# Mutating a minibinder against a SpoVT-AbrB domain protein

The starting design was a 73-residue minibinder, built from a short strand and two helices, lying across a SpoVT-AbrB domain-containing protein from Eubacteriales.

Target sequence: MNEIIGLPVLVSERHRIVINRSFRDLLNIPETGSVQVIINRNRLQVFPDVVELKGGVRKDISAGRFNLPMEWVRANGVEVGDYVFLIAAEDCILVCPSIKFSTFSQEGQL

Starting binder: QNYLEFKNFDEFKKYVEKNFDLLIEKVLKKKKGLSEKEKEKIRKERREELKEELKEFRKVFKEKEEKRKKEKQ

In silico complex, binder last:
Amino acid sequence: MNEIIGLPVLVSERHRIVINRSFRDLLNIPETGSVQVIINRNRLQVFPDVVELKGGVRKDISAGRFNLPMEWVRANGVEVGDYVFLIAAEDCILVCPSIKFSTFSQEGQL
Amino acid sequence: QNYLEFKNFDEFKKYVEKNFDLLIEKVLKKKKGLSEKEKEKIRKERREELKEELKEFRKVFKEKEEKRKKEKQ
């Protein structure tokens, strides 16, 4: 499965994120309505709410924005004001809690 | 861990912009009845939105890295 990395998204008050409109268009996620979310290890899967998914937790979406599940937020140390990463997969959006620039945890290492 | 890793911000930016172009093309393929002019308008608008979001992300990321360094010292 070829994953498409979209963009970093700000985590706003009440741990809300906005799903970019291009991601919503791709997956038929409404601006207002609901989505289903599943926690898969460190990634959150966000699905359009068209059929009930086993293990899916329904979240309201309004203005393209929904609340991240607090279980996932706490497990990944996500704070208001952080950025998370949206990745478009074939049938859902993946929310990745962090990004690392790997060339250099140590200065001078190239 | 499921960290997204890149050499630096510029490599991340190039990768995201390339993949965002692929995303837009998939979206446009799904939309029926659009003229080529309308498609190009969508490409330009969404690319500009992406550039603005990456600029803001870089700023916030840089500020957080500065704060993290201070707290470790």

The binder's strand paired with the target's backbone at Lys100 and Ser102. Its first helix covered a largely hydrophobic surface including the target's Pro8, Phe23 and Leu26, while its second reached from the target's polar Arg21, Ser22 and Asp25 to Tyr83. All structures and binding outcomes here were computed, not measured.

## 1. Phe6 to Tyr, Leu23 to Asn, Lys31 to Tyr

The binder's Phe6 lay against the target's Ile99 and Phe101, Leu23 against its Ile4, Ser22, Phe23 and Leu26, and Lys31 formed a salt bridge with its Asp25. In the prediction, this variant looked like a far worse binder than the starting design.

It could not be placed reliably. Adding polar groups to greasy contacts and removing a charge pair could each have hurt.

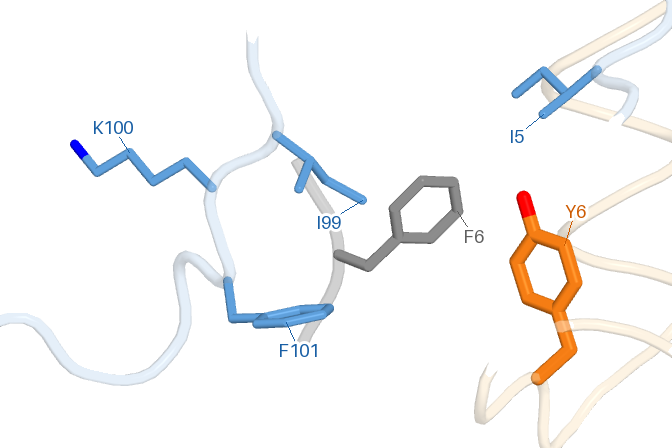
Phe6 to Tyr, overlaid on the earlier pose near target Ile99, Lys100 and Phe101, with the old side chain gray, the new one orange and target residues blue. Each close-up shows one of several predicted models, with close polar atoms joined by dashes; the text counts only contacts that most of the models share.

## 2. Leu4 to Ile, Glu5 to Asp, Lys26 to Tyr

Leu4 touched the target's Phe85, Ile87 and Ile99, Glu5 its Lys100 and Ser102, and Lys26 its Ile4 and Leu26. With these mutations applied, binding was expected to weaken.

Again no trustworthy pose emerged. Aspartate suits strands poorly and may have disturbed the backbone pairing, though it was not tested alone.

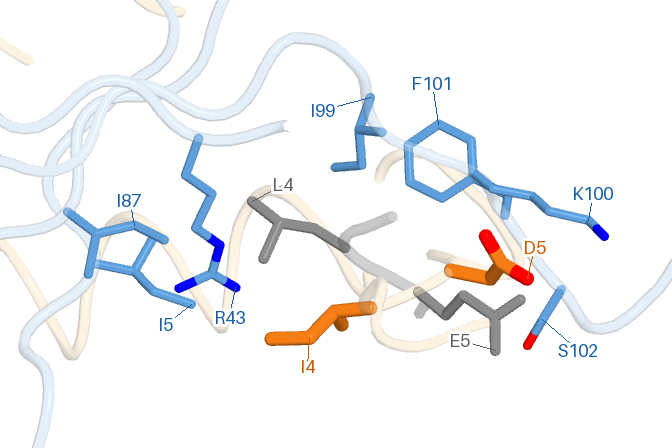
Leu4 to Ile and Glu5 to Asp, overlaid on the earlier pose near target Ile87, Ile99, Lys100 and Ser102.

## 3. Arg46 to Lys

Arg46 hydrogen-bonded to the target's Ser22 and paired with its Asp25, but also pressed against its like-charged Arg21. The lysine version came out as a weaker predicted hit than the starting design.

Its placement was uncertain. Lysine probably kept the repulsion while losing the flat, branched group that let arginine bridge neighboring partners.

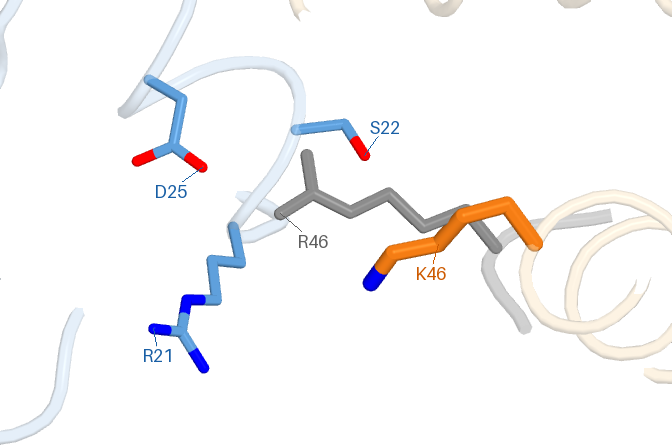
Arg46 to Lys, with target Arg21, Ser22 and Asp25.

## 4. Gln1 to His, Tyr3 to Asn, Phe57 to Tyr

Gln1 grazed the target's Asn42, Tyr3 rested on its Ser98 and Lys100, and Phe57 on its Pro8, Tyr83 and Phe85. Together, the mutations were predicted to improve binding, and this became the working design.

Tyr57 kept the same partners, while His1 only brushed the target's Glu3 and Asn3 its Lys100. The binder's Phe20 gained the target's Asn20, but other contacts were lost, so the gain had no clear explanation.

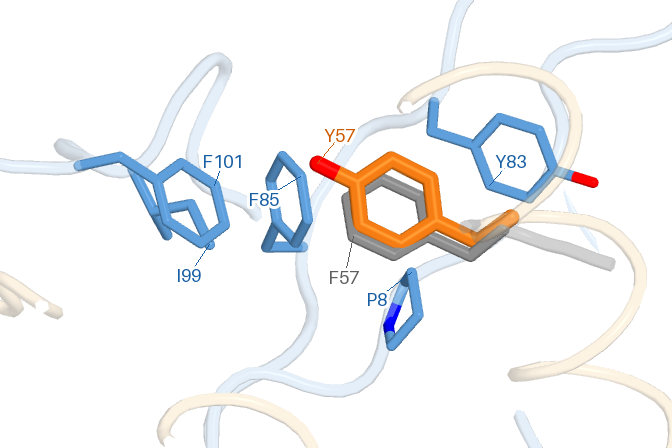
Phe57 to Tyr, with target Pro8, Tyr83 and Phe85.

## 5. Lys18 to Arg, Phe20 to His, Arg46 to His

Lys18 had no stable partner, Phe20 touched the target's Ile5, Asn20 and Ser22, and Arg46 still sat by its Arg21, Ser22 and Asp25. Swapping these in gave a stronger predicted binder, and all three were carried forward.

The pose shifted. His20 met the target's Leu7 and hydrogen-bonded to its Ser22, while His46 lay against its Arg21 and hydrogen-bonded to Ser22 and Asp25. Arg18 remained unengaged. Histidine is mostly neutral, so it plausibly satisfied this polar patch without repelling Arg21, although neither histidine was introduced alone.

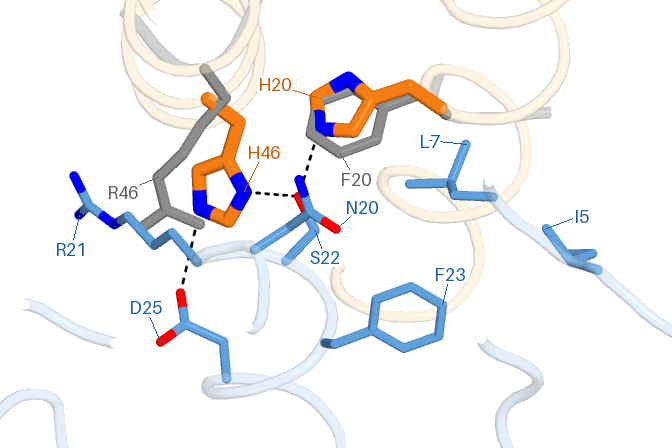
Arg46 to His and Phe20 to His, with target Leu7, Arg21, Ser22 and Asp25.

## 6. Asn2 to Tyr, Phe12 to Asp, Tyr57 to Trp

Asn2 skimmed the target's Ser98 to Lys100, Phe12 sat among its Pro8, Tyr83 and Phe101, and Tyr57 now touched its Leu10 and Tyr83. The combination was computed to be unfavorable.

The binder moved and lost strand hydrogen bonds. Tyr2 merely grazed the target's Ile99, and Trp57 added its Pro8 and Val9, but Asp12 held on to nothing. Replacing a ring with a charge in a hydrophobic cluster was the likeliest problem.

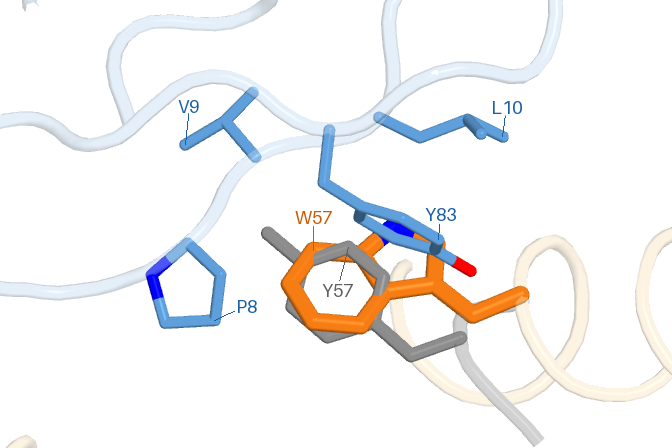
Tyr57 to Trp, with target Pro8, Val9, Leu10 and Tyr83.

## 7. Val16 to Pro, Tyr57 to Trp, Glu65 to Ala

Val16 touched the target's Pro8, Tyr57 its Leu10 and Tyr83, and Glu65 just reached its Thr103. This variant looked, by prediction, far worse than the working design.

No dependable pose was found. Proline cannot donate a helical backbone hydrogen bond and may have distorted the first helix. Trp57 had now appeared in both this setback and the previous one, never alone.

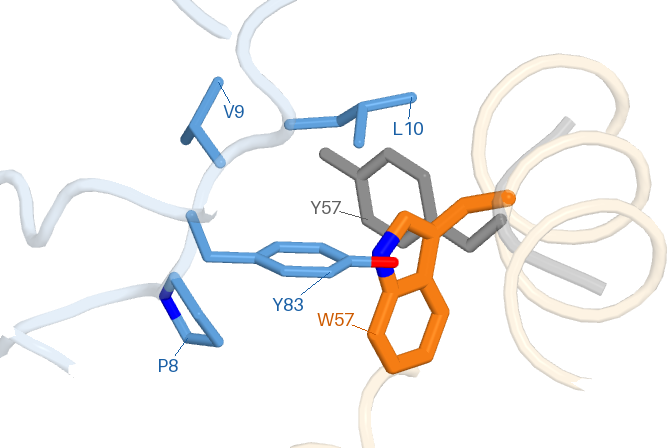
Tyr57 to Trp, overlaid on the earlier pose near target Pro8, Val9, Leu10 and Tyr83.

## 8. Glu49 to Met, Phe61 to Leu, Glu65 to Lys

Glu49 formed a salt bridge with the target's Arg21, Phe61 leaned on its Thr103, and Glu65 grazed that same threonine. Once these were applied, modelled binding weakened sharply.

Met49 still touched Arg21 but could not pair with its charge. Leu61 moved to the target's Phe104 and Leu110, and Lys65 brushed its Glu107 and Gly108. These contacts near the target's tail apparently did not make up for the lost charge pair and strand hydrogen bonds.

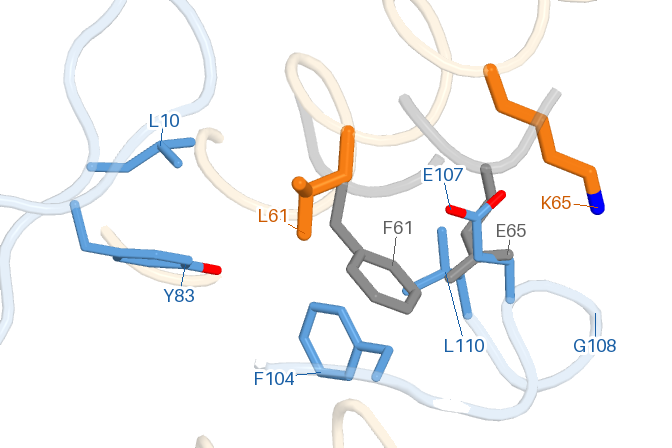
Phe61 to Leu and Glu65 to Lys, with the old binder overlaid on the new pose near target Phe104, Glu107, Gly108 and Leu110.

## 9. His20 to Lys

His20 touched the target's Leu7 and hydrogen-bonded to its Ser22. With lysine there, the binder was a weaker predicted hit than the working design.

Lys20 kept both interactions, so its contacts did not explain the drop. Elsewhere, the binder's Glu49 traded its salt bridge to the target's Arg21 for a backbone hydrogen bond. Perhaps a flexible, charged chain simply suited this site less well than a compact ring.

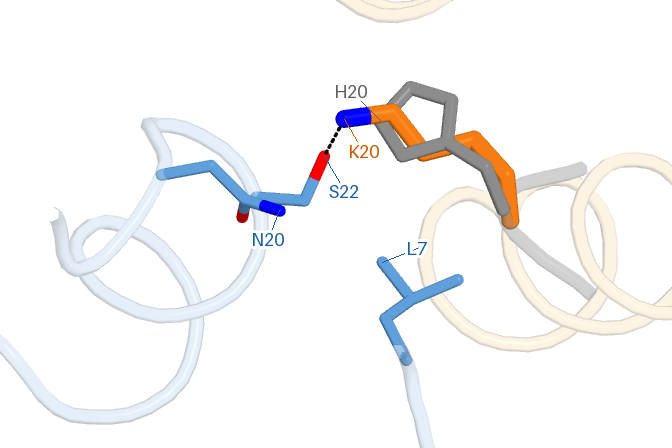
His20 to Lys, with target Leu7, Asn20 and Ser22.

## 10. Asn19 to Gln

Asn19 hydrogen-bonded to the backbone of the target's Gly6. Glutamine was predicted to make the design bind better, and it joined the working design.

Gln19 kept that bond and also lay against the target's Leu7. The extra methylene probably added packing without sacrificing the amide. Glu49 made the same trade as in the previous variant, so that trade alone was unlikely to have decided either result.

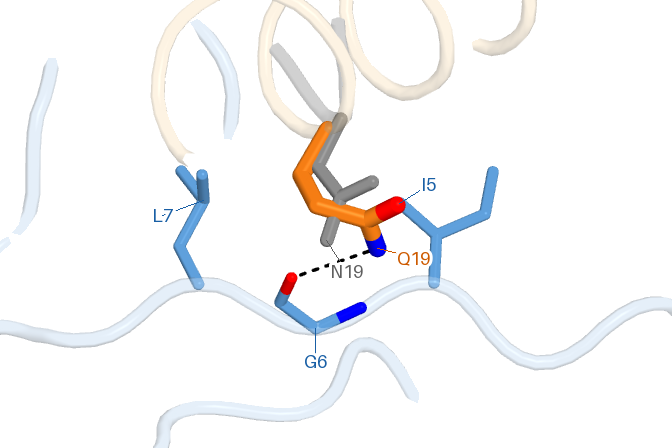
Asn19 to Gln, with target Ile5, Gly6 and Leu7.

## 11. Asn2 to Phe, Lys30 to Arg, Glu71 to Ala

Asn2 skimmed the target's Pro97 to Lys100, Lys30 touched its Leu26 and hydrogen-bonded to that backbone, and Glu71 had no lasting contact. Swapping these in left predicted binding about level, so they were not kept.

Phe2 reached the target's Phe85, Ile87 and Cys96 and made a backbone bond with its Ser98. Arg30 did what lysine had done, and Ala71 stayed unengaged. Why the added contacts brought no net gain was unclear.

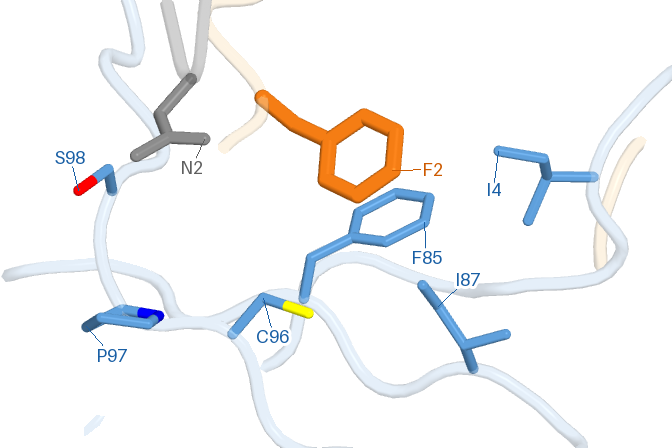
Asn2 to Phe, with target Phe85, Ile87, Cys96 and Ser98.

## 12. Gln19 to Met, Val60 to Thr, Lys64 to Met

Gln19 and Lys64 hydrogen-bonded to the target's backbone at Gly6 and Gly81 respectively, and Val60 touched its Leu10. The set was computed to be strongly unfavorable.

In a shifted pose, Met19 lay along the target's Ile5 to Leu7, Thr60 hydrogen-bonded to its Tyr83, and Met64 met its Phe101. The binder's Tyr15 and Val16 left the target's Pro8. Neither methionine could replace the lost backbone bonds, which may have held the helices in position.

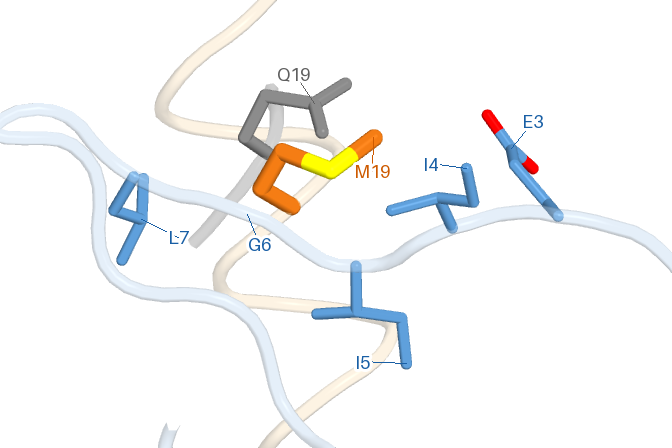
Gln19 to Met, with target Ile5, Gly6 and Leu7.

## 13. Lys26 to Phe

Lys26 lay against the target's Ile5 and Leu26. This variant looked neither better nor worse in the prediction, and the working design stayed.

Phe26 touched the same residues, while the binder's Leu22 lost the target's Ile5 and Lys30 lost its backbone bond. Lysine's hydrocarbon stem may already have supplied what this site needed.

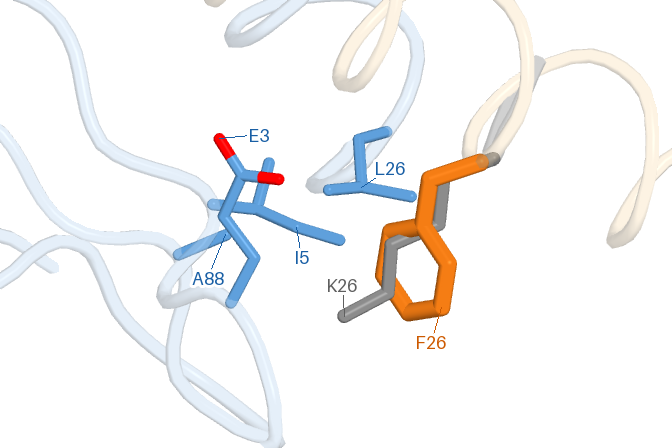
Lys26 to Phe, with target Ile5, Leu26 and Ala88.

## 14. His20 to Tyr, Lys26 to Trp, Lys72 to Arg

His20 engaged the target's Leu7 and Ser22, Lys26 its Ile5 and Leu26, and Lys72 grazed its Glu107. With these applied, binding was expected to fall off steeply.

The pose moved. Tyr20 touched the target's Leu7 and Asn20 but lost the Ser22 bond, Trp26 additionally reached its Ala88, and Arg72 made no stable contact. The larger rings may together have pushed the first helix out of place.

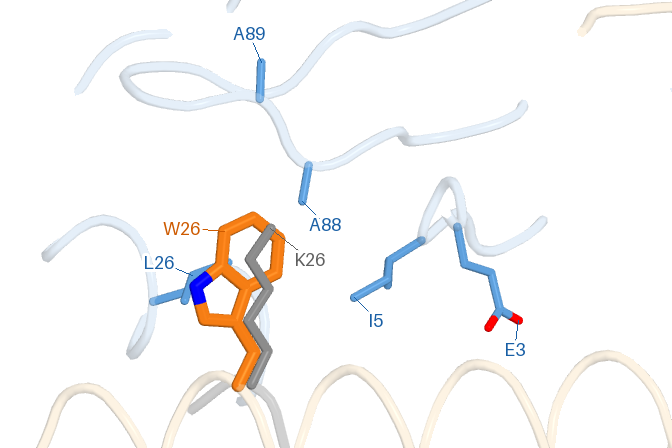
Lys26 to Trp, with target Ile5, Leu26 and Ala88.

## 15. Phe12 to Leu, Leu23 to Val, Phe61 to Leu

Phe12 sat among the target's Pro8, Tyr83 and Phe101, Leu23 against its Ile5, Ser22 and Phe23, and Phe61 on its Thr103. The result was a much weaker predicted hit.

Leu12 retained only Phe101, and the binder's Tyr15 and Val16 lost the target's Pro8. Val23 added the target's Leu26 and Leu61 its Phe101, but shrinking all three side chains probably left the interface underfilled.

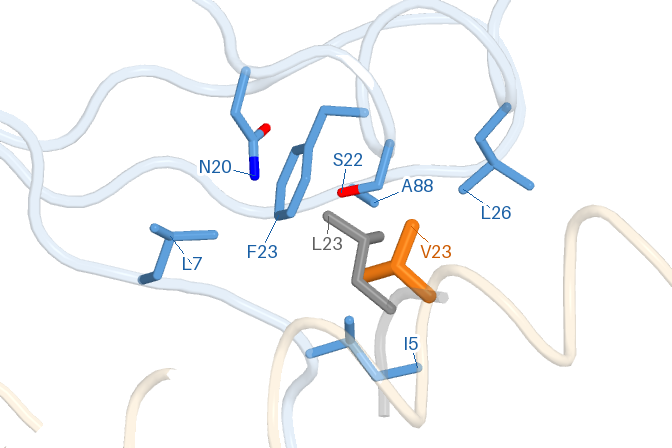
Leu23 to Val, with target Ile5, Ser22, Phe23 and Leu26.

## 16. Lys7 to Pro

Lys7, in the loop after the strand, only brushed the target's Thr103. Proline made essentially no difference to predicted binding and was not adopted.

Pro7 rested on the target's Phe104, and the binder's Phe6 regained a backbone bond to that residue. The loop seemed to tolerate proline, but these contacts apparently added little.

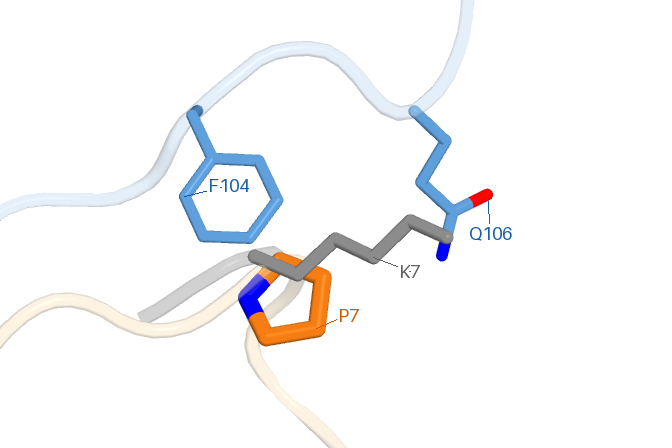
Lys7 to Pro, with target Phe104 and Gln106.

## What the predictions favor

The best design was variant 10, carrying His1, Asn3, Arg18, Gln19, His20, His46 and Tyr57. It had a confidently modelled interface and was predicted to bind far better than the start.

Final binder: HNNLEFKNFDEFKKYVERQHDLLIEKVLKKKKGLSEKEKEKIRKEHREELKEELKEYRKVFKEKEEKRKKEKQ

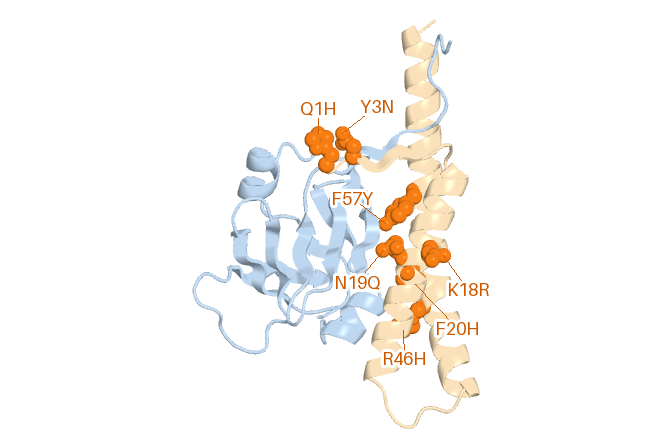
The final complex, with the target pale blue, the binder pale orange and side chains that differ from the start as orange spheres.

The predictions favored hydrophobic cover over the target's Pro8, Tyr83 and Phe101, supplied by the binder's Phe6, Phe12, Tyr15, Val16 and Tyr57, and over its Ile5, Phe23 and Leu26, supplied by Leu23 and Val27. Binder position 26 accepted lysine or phenylalanine.

Around the target's Arg21, Ser22 and Asp25, they favored compact hydrogen-bonding histidines at binder positions 20 and 46, with Glu45 and Glu49 complementing the target's Arg21 and Arg24. The binder's Gln19 and Lys64 supplied partners for the target's backbone at Gly6 and Gly81, and Gln19 was the only gain traced to a single mutation.

The clearest things to avoid were lysines at binder positions 20 and 46. On evidence from combined mutations only, the predictions also disfavored shrinking Phe12, Leu23 or Phe61, tryptophan at 57, proline within the first helix, and methionine in place of polar anchors.